# Editing a minibinder against a GIY-YIG domain protein

A phenylalanine on one of the target's strands sits in the thick of this binding site, touched by both a helix and a strand of the binder. The target is a GIY-YIG domain-containing protein from Candidatus Roizmanbacteria, and its partner is a 93-residue minibinder.

Target sequence: MFYVYVLLSGDNRSYIGCCFDLKERFKLHQKGKVDATKSRLPVKLATYFAFSDKYTAFNFEKYLKSGSGRGFIKNII

Starting binder: QELELPEEPPKDGLPGFKPRYRRTKATLEQLVELMRFVARNFADEVYAVVRYYDEETGEEYYLGLKASRDENGEIVVRFASPEEFEELLKVIQ

Computed backbone of the complex, before any changes:
């Protein structure tokens, strides 16, 4: 399974990532070992989507990072 | 592919709904439609875990959803089964 996930930081900003091991990736975020989120801790997991195909997951991550995808994120958070 | 999205939500919750009573129902209905969108445009099958907020109790839950196609090719969205949800929760435990 390939995961596209959304984190929320306390400053109301979201972070979108894609990975194959969400449990380990989320731990890295929480430990401050991911540069993109280390200054915004603590973070919560708002949602994730699981796909069987990695290219599908990459395309969905790309969509979520677009202007249209930001509107989608607001409906989830 | 491009998605047409609902209007930006109001500051007090989801668009067109009263925050306390309709937020929970409206959130689920919007999640179902978003899952249909994902299945239609990205994959024939997708699981999601979504943080769900009940404004009346102030409690947060995770919901497990599945979107897939039935025998007729129609998109069906449902709650994850208890067995499916246990596996989905292991992803984040």

All structures and binding effects here are computed, and only experiments could confirm them.

The binder's first strand pairs with the target's strand from Ala46 to Ala50. Its first helix covers aromatic residues including target Phe49, Phe60 and Phe72, while its second reaches target Leu22 and Tyr48. Each step edits the reference, the best design so far, and is judged against it. Edited residues always belong to the binder.

## Step 1: Leu34Tyr/Tyr47Phe

Leu34, in the first helix, rests on target Phe72 and Ile76. Tyr47, in the first strand, shares a backbone hydrogen bond with target Ala50. How would binding shift with these edits?

Prediction: It would probably not shift. Tyr34 keeps both partners and adds target Asn75, while Phe47 keeps the bond and touches target Met1. The extra contacts bring no evident benefit.

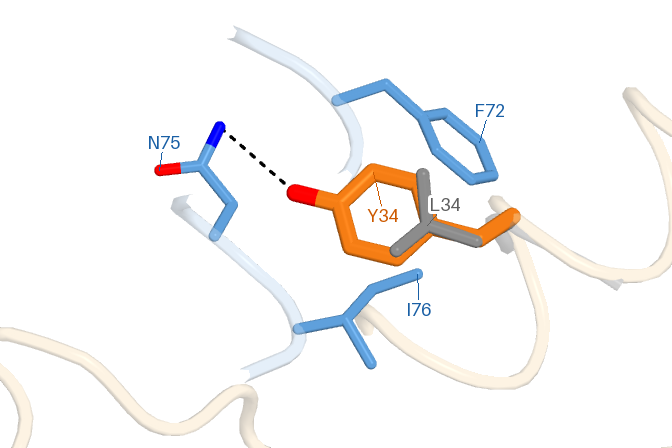
Leu34Tyr beside target Phe72, Asn75 and Ile76, with the old side chain gray, the new one orange and target residues blue. Dashes in these pictures mark polar contacts in a single prediction; only those that persist from model to model count as bonds in the text.

## Step 2: Val38Arg/Ile92Trp

Val38, in the first helix, meets target Phe51 and Phe60. Ile92, in the second, meets target Leu22, Leu45 and Tyr48. True or false: this pair weakens binding?

Prediction: True, and severely. No reliable pose emerges. A charge among aromatic rings or a bulky tryptophan in a snug spot could each be responsible.

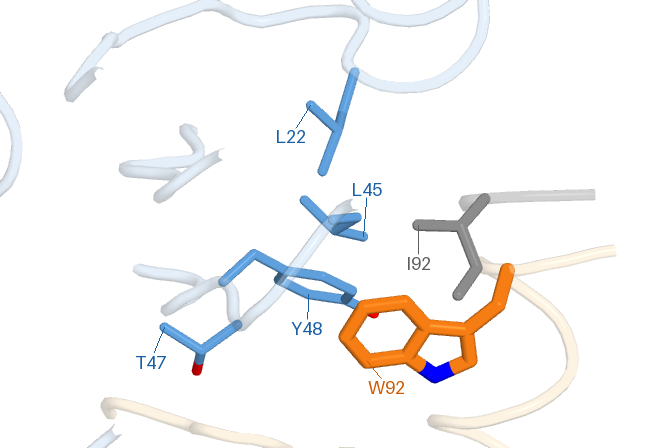
Ile92Trp, overlaid on the earlier pose, with target Leu22, Leu45, Thr47 and Tyr48.

## Step 3: Phe37Tyr/Val50Met

Phe37, in the first helix, lies against target Tyr63 and Phe72. Val50, in the strand, grazes target Ala46, Thr47 and Ile76. What is the impact of these edits?

Prediction: Binding strength is essentially unaffected. Tyr37 retains both partners, as a similar ring might, and Met50 reaches target Phe49.

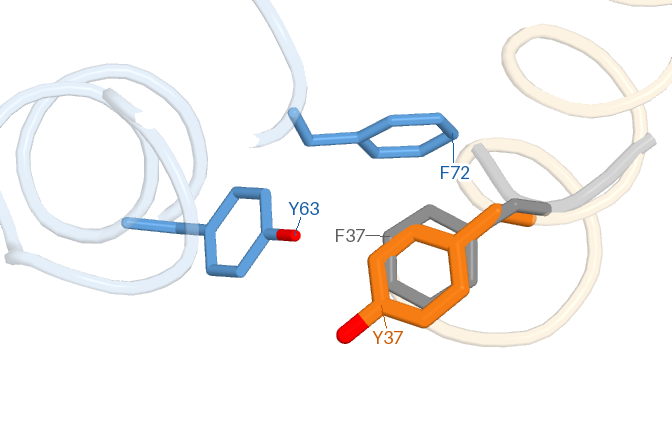
Phe37Tyr with target Tyr63 and Phe72.

## Step 4: Pro9Val/Val50Thr

Pro9 sits in a loop without lasting target contact, and Val50 only brushes the target. How would binding respond to this pair?

Prediction: It would probably strengthen, so both edits enter the reference. Val9 stays clear, Thr50 settles against target Thr47, and binder Tyr62 gains contact with target Leu45. Threonine keeps valine's strand-friendly branching and adds a hydroxyl, which may suit this partly polar spot.

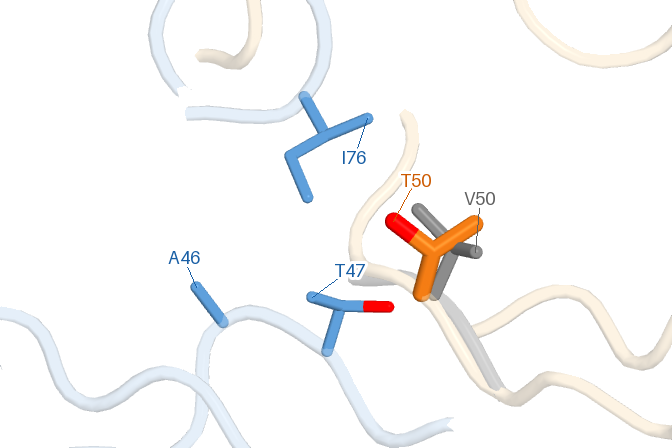
Val50Thr with target Ala46, Thr47 and Ile76.

## Step 5: Arg22Lys/Ala43Pro

Both positions lie in loops, Arg22 touching target Leu8 and Ala43 touching target Phe51. True or false: these edits weaken binding?

Prediction: True, it becomes much weaker. Neither new residue holds a steady contact. Proline may distort the approach to the pairing strand, though losing the arginine could also matter.

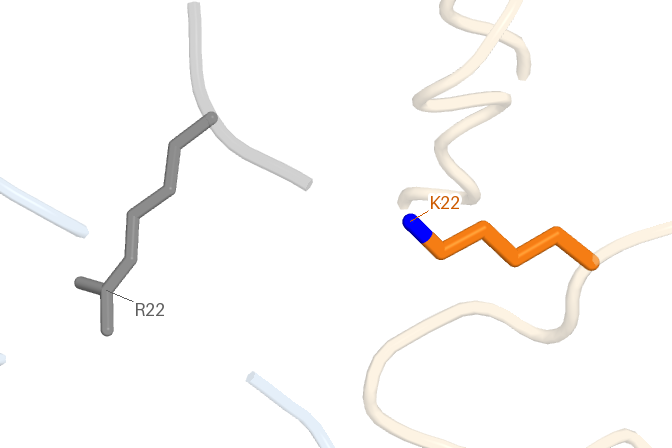
Arg22Lys, with the old binder overlaid on the new pose and no target residue close enough to draw.

## Step 6: Val9Pro/Arg51Leu

Val9 has no regular partner. Arg51, in the strand, touches target Ala46 and the similarly charged Lys44, and bonds to the Ala46 backbone. What does this pair do to binding?

Prediction: Binding strength stays about level. Leu51 preserves those contacts without the charge. Restoring Pro9 at no net cost hints that Thr50 mattered more in step 4, although Leu51 could mask a loss.

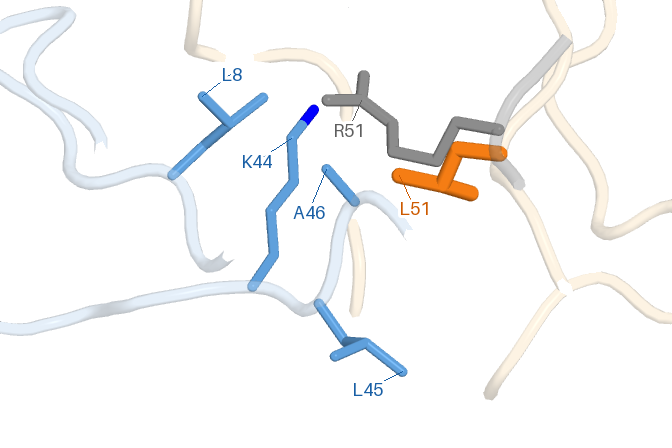
Arg51Leu with target Leu8, Lys44, Leu45 and Ala46.

## Step 7: Tyr21Asp/Val91Ser

Loop residue Tyr21 leans on target Lys44. Val91, in the second helix, contacts target Tyr3, Leu22 and Tyr48 and bonds to the Lys23 backbone. How would binding shift?

Prediction: It would likely weaken. Asp21 loses hold of the target. Ser91 hydrogen-bonds to target Tyr3 and keeps the backbone bond, but leaves Leu22 and Tyr48. The new bond apparently cannot repay the packing lost at both positions.

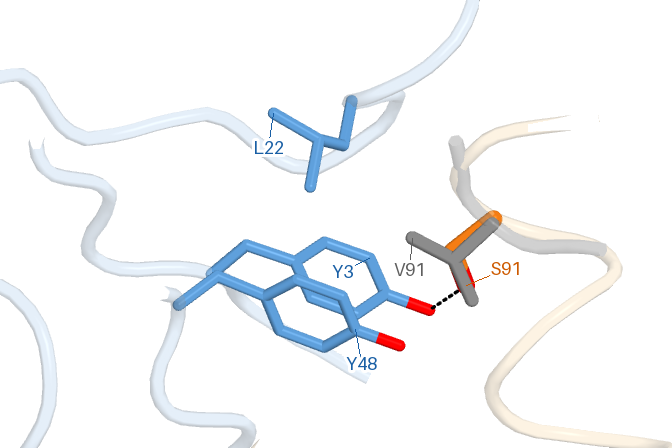
Val91Ser with target Tyr3, Leu22 and Tyr48.

## Step 8: Val46Arg/Arg51Lys

Along the strand, Val46 nestles against target Phe49 and Phe51, while Arg51 neighbors target Lys44 and Ala46. True or false: this pair weakens binding?

Prediction: True, by a wide margin. The complex cannot be modelled with confidence. Lys51 is a conservative swap, so the likelier cause is Arg46 bringing length and charge into a hydrophobic patch.

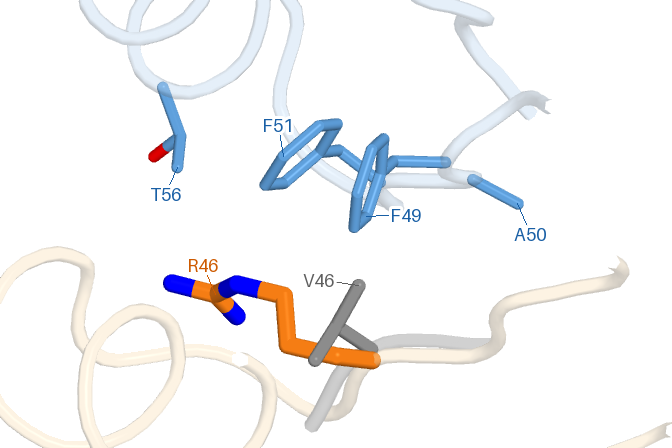
Val46Arg with target Phe49, Ala50, Phe51 and Thr56.

## Step 9: Phe37Lys/Ile92Leu

Phe37 spans target Tyr63 and Phe72, and Ile92 fits among target Leu22, Leu45 and Tyr48. What is the impact of these replacements?

Prediction: Binding strength decreases. Lys37 retains only Phe72 and Leu92 only Leu45, and the binder's tail loses its hydrogen bonds to target Lys23. Both the ring and isoleucine's particular shape may matter.

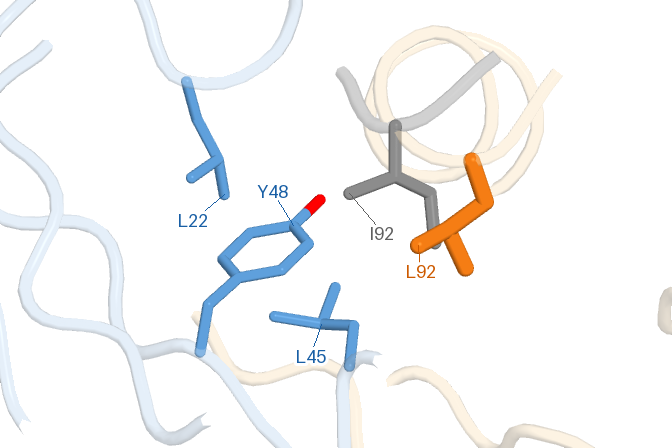
Ile92Leu with target Leu22, Leu45 and Tyr48.

## Step 10: Phe42Leu/Ala48Ser

Phe42, in the first helix, covers target Asn59, Phe60 and Tyr63. Ala48, in the strand, faces target Phe49. How would binding change?

Prediction: It would likely weaken. Leu42 keeps Phe60 and gains a backbone hydrogen bond with target Thr56, but loses Asn59 and Tyr63. Ser48 still touches Phe49. Reduced coverage, or a hydroxyl against that ring, could explain the decline.

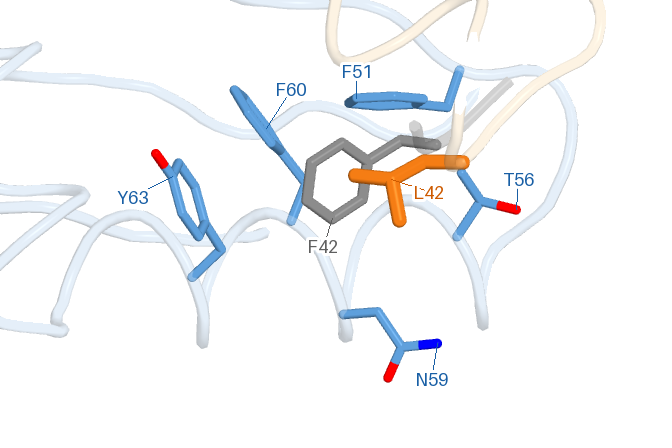
Phe42Leu with target Phe51, Thr56, Asn59, Phe60 and Tyr63.

## Step 11: Arg51Gln/Gln93Pro

Arg51 lies along target Lys44 and Ala46, and the terminal Gln93 makes a backbone hydrogen bond with target Lys23. True or false: these edits weaken binding?

Prediction: True. Gln51 keeps only its backbone bond to target Ala46. Pro93 touches target Phe26, but both it and binder Val91 lack the bonds to Lys23. Proline has no backbone NH to donate and may unsettle the tail.

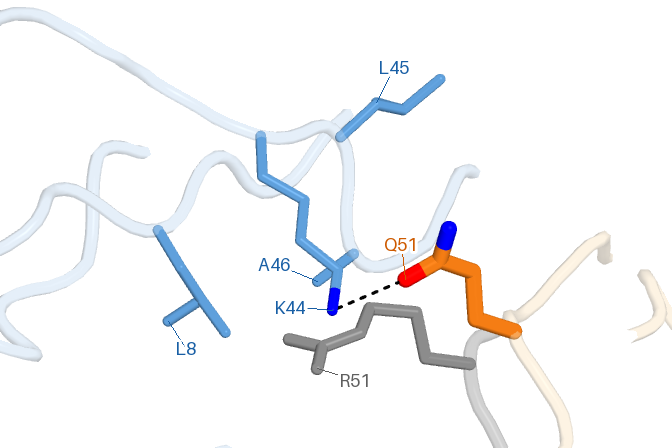
Arg51Gln with target Leu8, Lys44, Leu45 and Ala46.

## Step 12: Phe42Ser/Thr50Val

Phe42 rests on target Asn59, Phe60 and Tyr63, and Thr50 on target Thr47. What effect does this pair have?

Prediction: Binding strength drops sharply. The pose shifts, leaving Ser42 skimming target Asp53 and Thr56, and Val50 against target Ile76. Binder Phe37, Ala43 and Val46 each lose an aromatic partner. Removing the ring probably loosens the cluster, though undoing Thr50 may contribute.

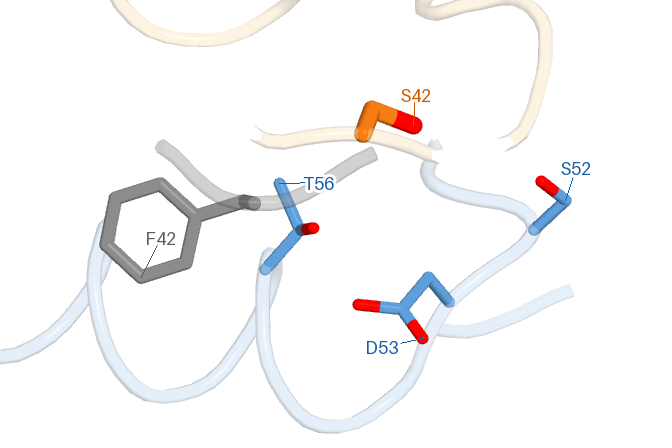
Phe42Ser, with the old binder overlaid on the new pose, near target Ser52, Asp53 and Thr56.

## Step 13: Arg51Ile/Val91Ala

Arg51 holds its positive charge near target Lys44, while Val91 sits against target Tyr3, Leu22 and Tyr48. How would binding shift with these edits?

Prediction: It would probably strengthen, and this design becomes the reference. Ile51 meets target Leu45 and keeps the Ala46 backbone bond. Ala91 gives up Leu22 but retains both tyrosines and the Lys23 bond. Since uncharged leucine and glutamine at 51 brought no gain in their pairs, isoleucine's branching or alanine's compactness may matter more than charge removal.

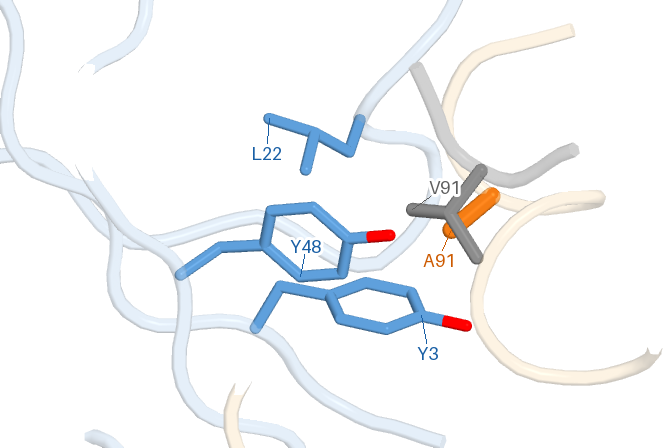
Val91Ala with target Tyr3, Leu22 and Tyr48.

## Step 14: Phe42Met/Leu89Phe

Phe42 contacts target Asn59, Phe60 and Tyr63. Leu89, in the second helix, just grazes target Tyr48. True or false: this pair weakens binding?

Prediction: False; binding barely shifts. Met42 keeps Asn59 and Phe60, and Phe89 remains marginal. Long, flexible methionine may stand in for the ring better than leucine or serine.

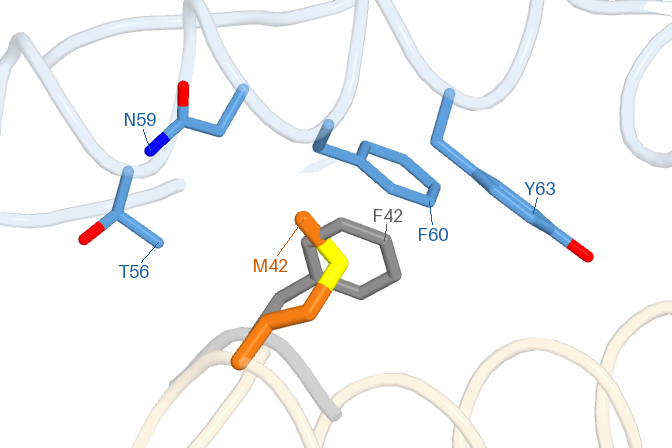
Phe42Met with target Thr56, Asn59, Phe60 and Tyr63.

## Step 15: Thr27Ser/Gln30Ala

Loop residue Thr27 has no steady partner, and Gln30, in the first helix, brushes target Asn75 and Ile76. What is the impact of trimming both?

Prediction: Binding strength is about unchanged. Ser27 meets target Ile76 and Ala30 meets Asn75 and Ile76, but binder Lys25 and Ala26 lose their hold on the target's end. The exchange seems to cancel out.

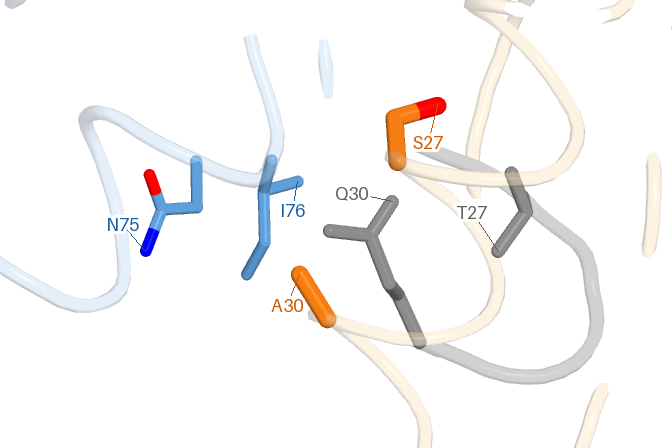
Gln30Ala and Thr27Ser with target Asn75 and Ile76.

## Step 16: Gln30Glu/Ala91Leu

Gln30 skims target Asn75 and Ile76. Ala91 touches target Tyr3 and Tyr48 and bonds to the Lys23 backbone. How would binding respond?

Prediction: It would likely weaken greatly. Glu30 has no stable contact and Leu91 keeps alanine's partners, so the contacts hardly explain the drop. Crowding at 91 or the new charge at 30 are possibilities.

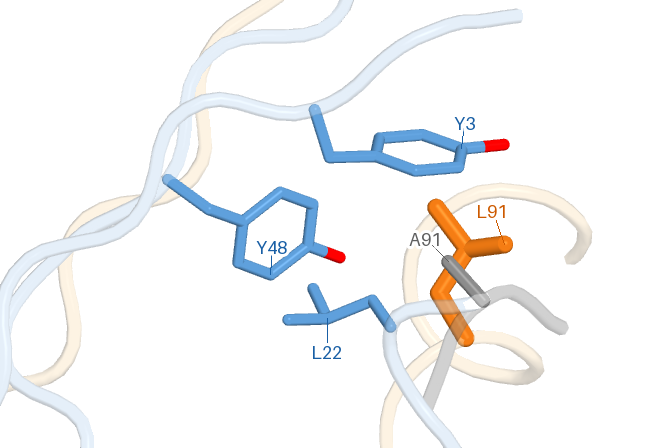
Ala91Leu with target Tyr3, Leu22 and Tyr48.

## Step 17: Ala26Arg/Gln30Ala

Loop residue Ala26 rests on target Ile76 and bonds to its backbone, while Gln30 lightly touches Asn75 and Ile76. True or false: these edits weaken binding?

Prediction: False; it stays much the same. Arg26 lets go, but Ala30 meets both target residues, and binder Thr27 and Leu31 reach Ile76. This edge seems to accept several arrangements.

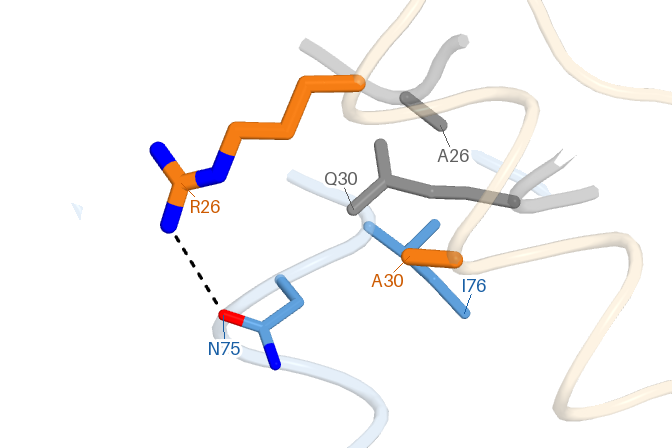
Gln30Ala and Ala26Arg with target Asn75 and Ile76.

## Step 18: Leu14Pro/Thr27Ser

Leu14 and Thr27 sit in loops, neither consistently touching the target. What does this pair do to binding?

Prediction: Binding strength is essentially unaffected. Both replacements stay off the target, which probably explains the tolerance, and binder Lys25 adds a contact with target Asn75.

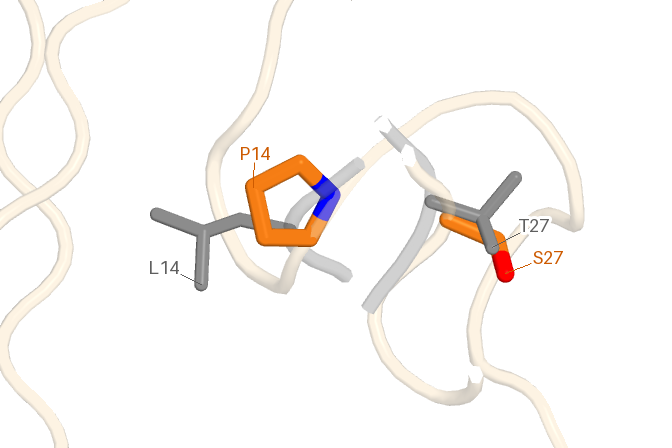
Leu14Pro and Thr27Ser, with no target residue close enough to draw.

## Step 19: Asp12Tyr/Thr27Ser

Asp12, like Thr27, is a loop residue with no lasting partner. How would binding shift with these edits?

Prediction: It would probably not shift. Neither new residue engages the target, though binder Lys25 again reaches target Asn75. A ring presumably offers little without a surface to cover.

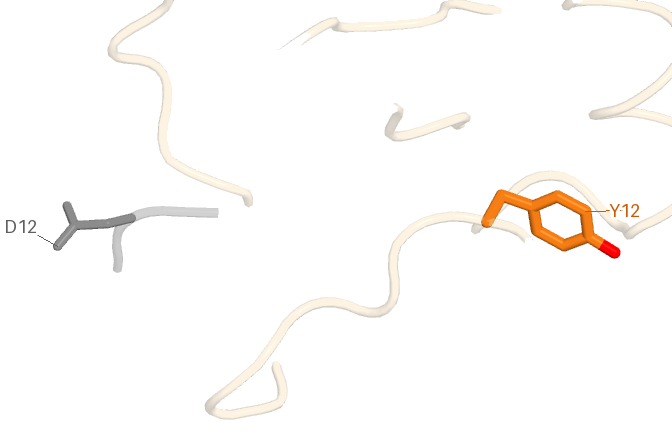
Asp12Tyr, with the old binder overlaid on the new pose and no target residue close enough to draw.

## What this target wants

The best design comes from step 13 and carries Pro9Val/Val50Thr/Arg51Ile/Val91Ala. Its predicted binding is far better than the starting binder's, and its interface is modelled with confidence.

Final binder: QELELPEEVPKDGLPGFKPRYRRTKATLEQLVELMRFVARNFADEVYAVTIYYDEETGEEYYLGLKASRDENGEIVVRFASPEEFEELLKAIQ

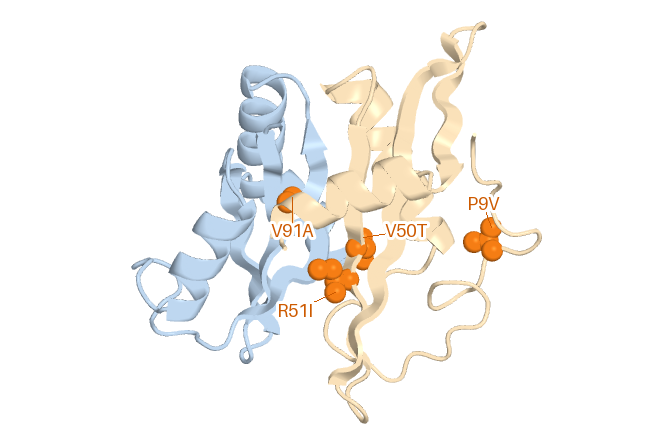
The final complex, with the target pale blue, the binder pale orange and side chains that differ from the start as orange spheres.

Because edits came in pairs, preferences at single positions are inferences. The predictions favor a hydrophobic face over the target's Phe49, Phe51, Phe60, Tyr63 and Phe72. On the binder, that means leucine or tyrosine at 34, an aromatic ring at 37, valine at 38 and 46, phenylalanine or methionine at 42, and alanine at 43 and 48.

They also favor intact strand pairing, with binder Thr50 hydrogen-bonding to target Thr47 and Ile51 against target Leu45. In the second helix, they prefer small, nonpolar Ala91 by the target's Tyr3 and Tyr48, Ile92 against its Leu22 and Tyr48, and a tail free to bond with its Lys23.

The changes to avoid are those found in designs predicted to bind more weakly, chiefly positive charges at binder positions 37, 38 and 46, leucine or serine at 42 or 91, replacements for Ile92, and proline at 43 or 93.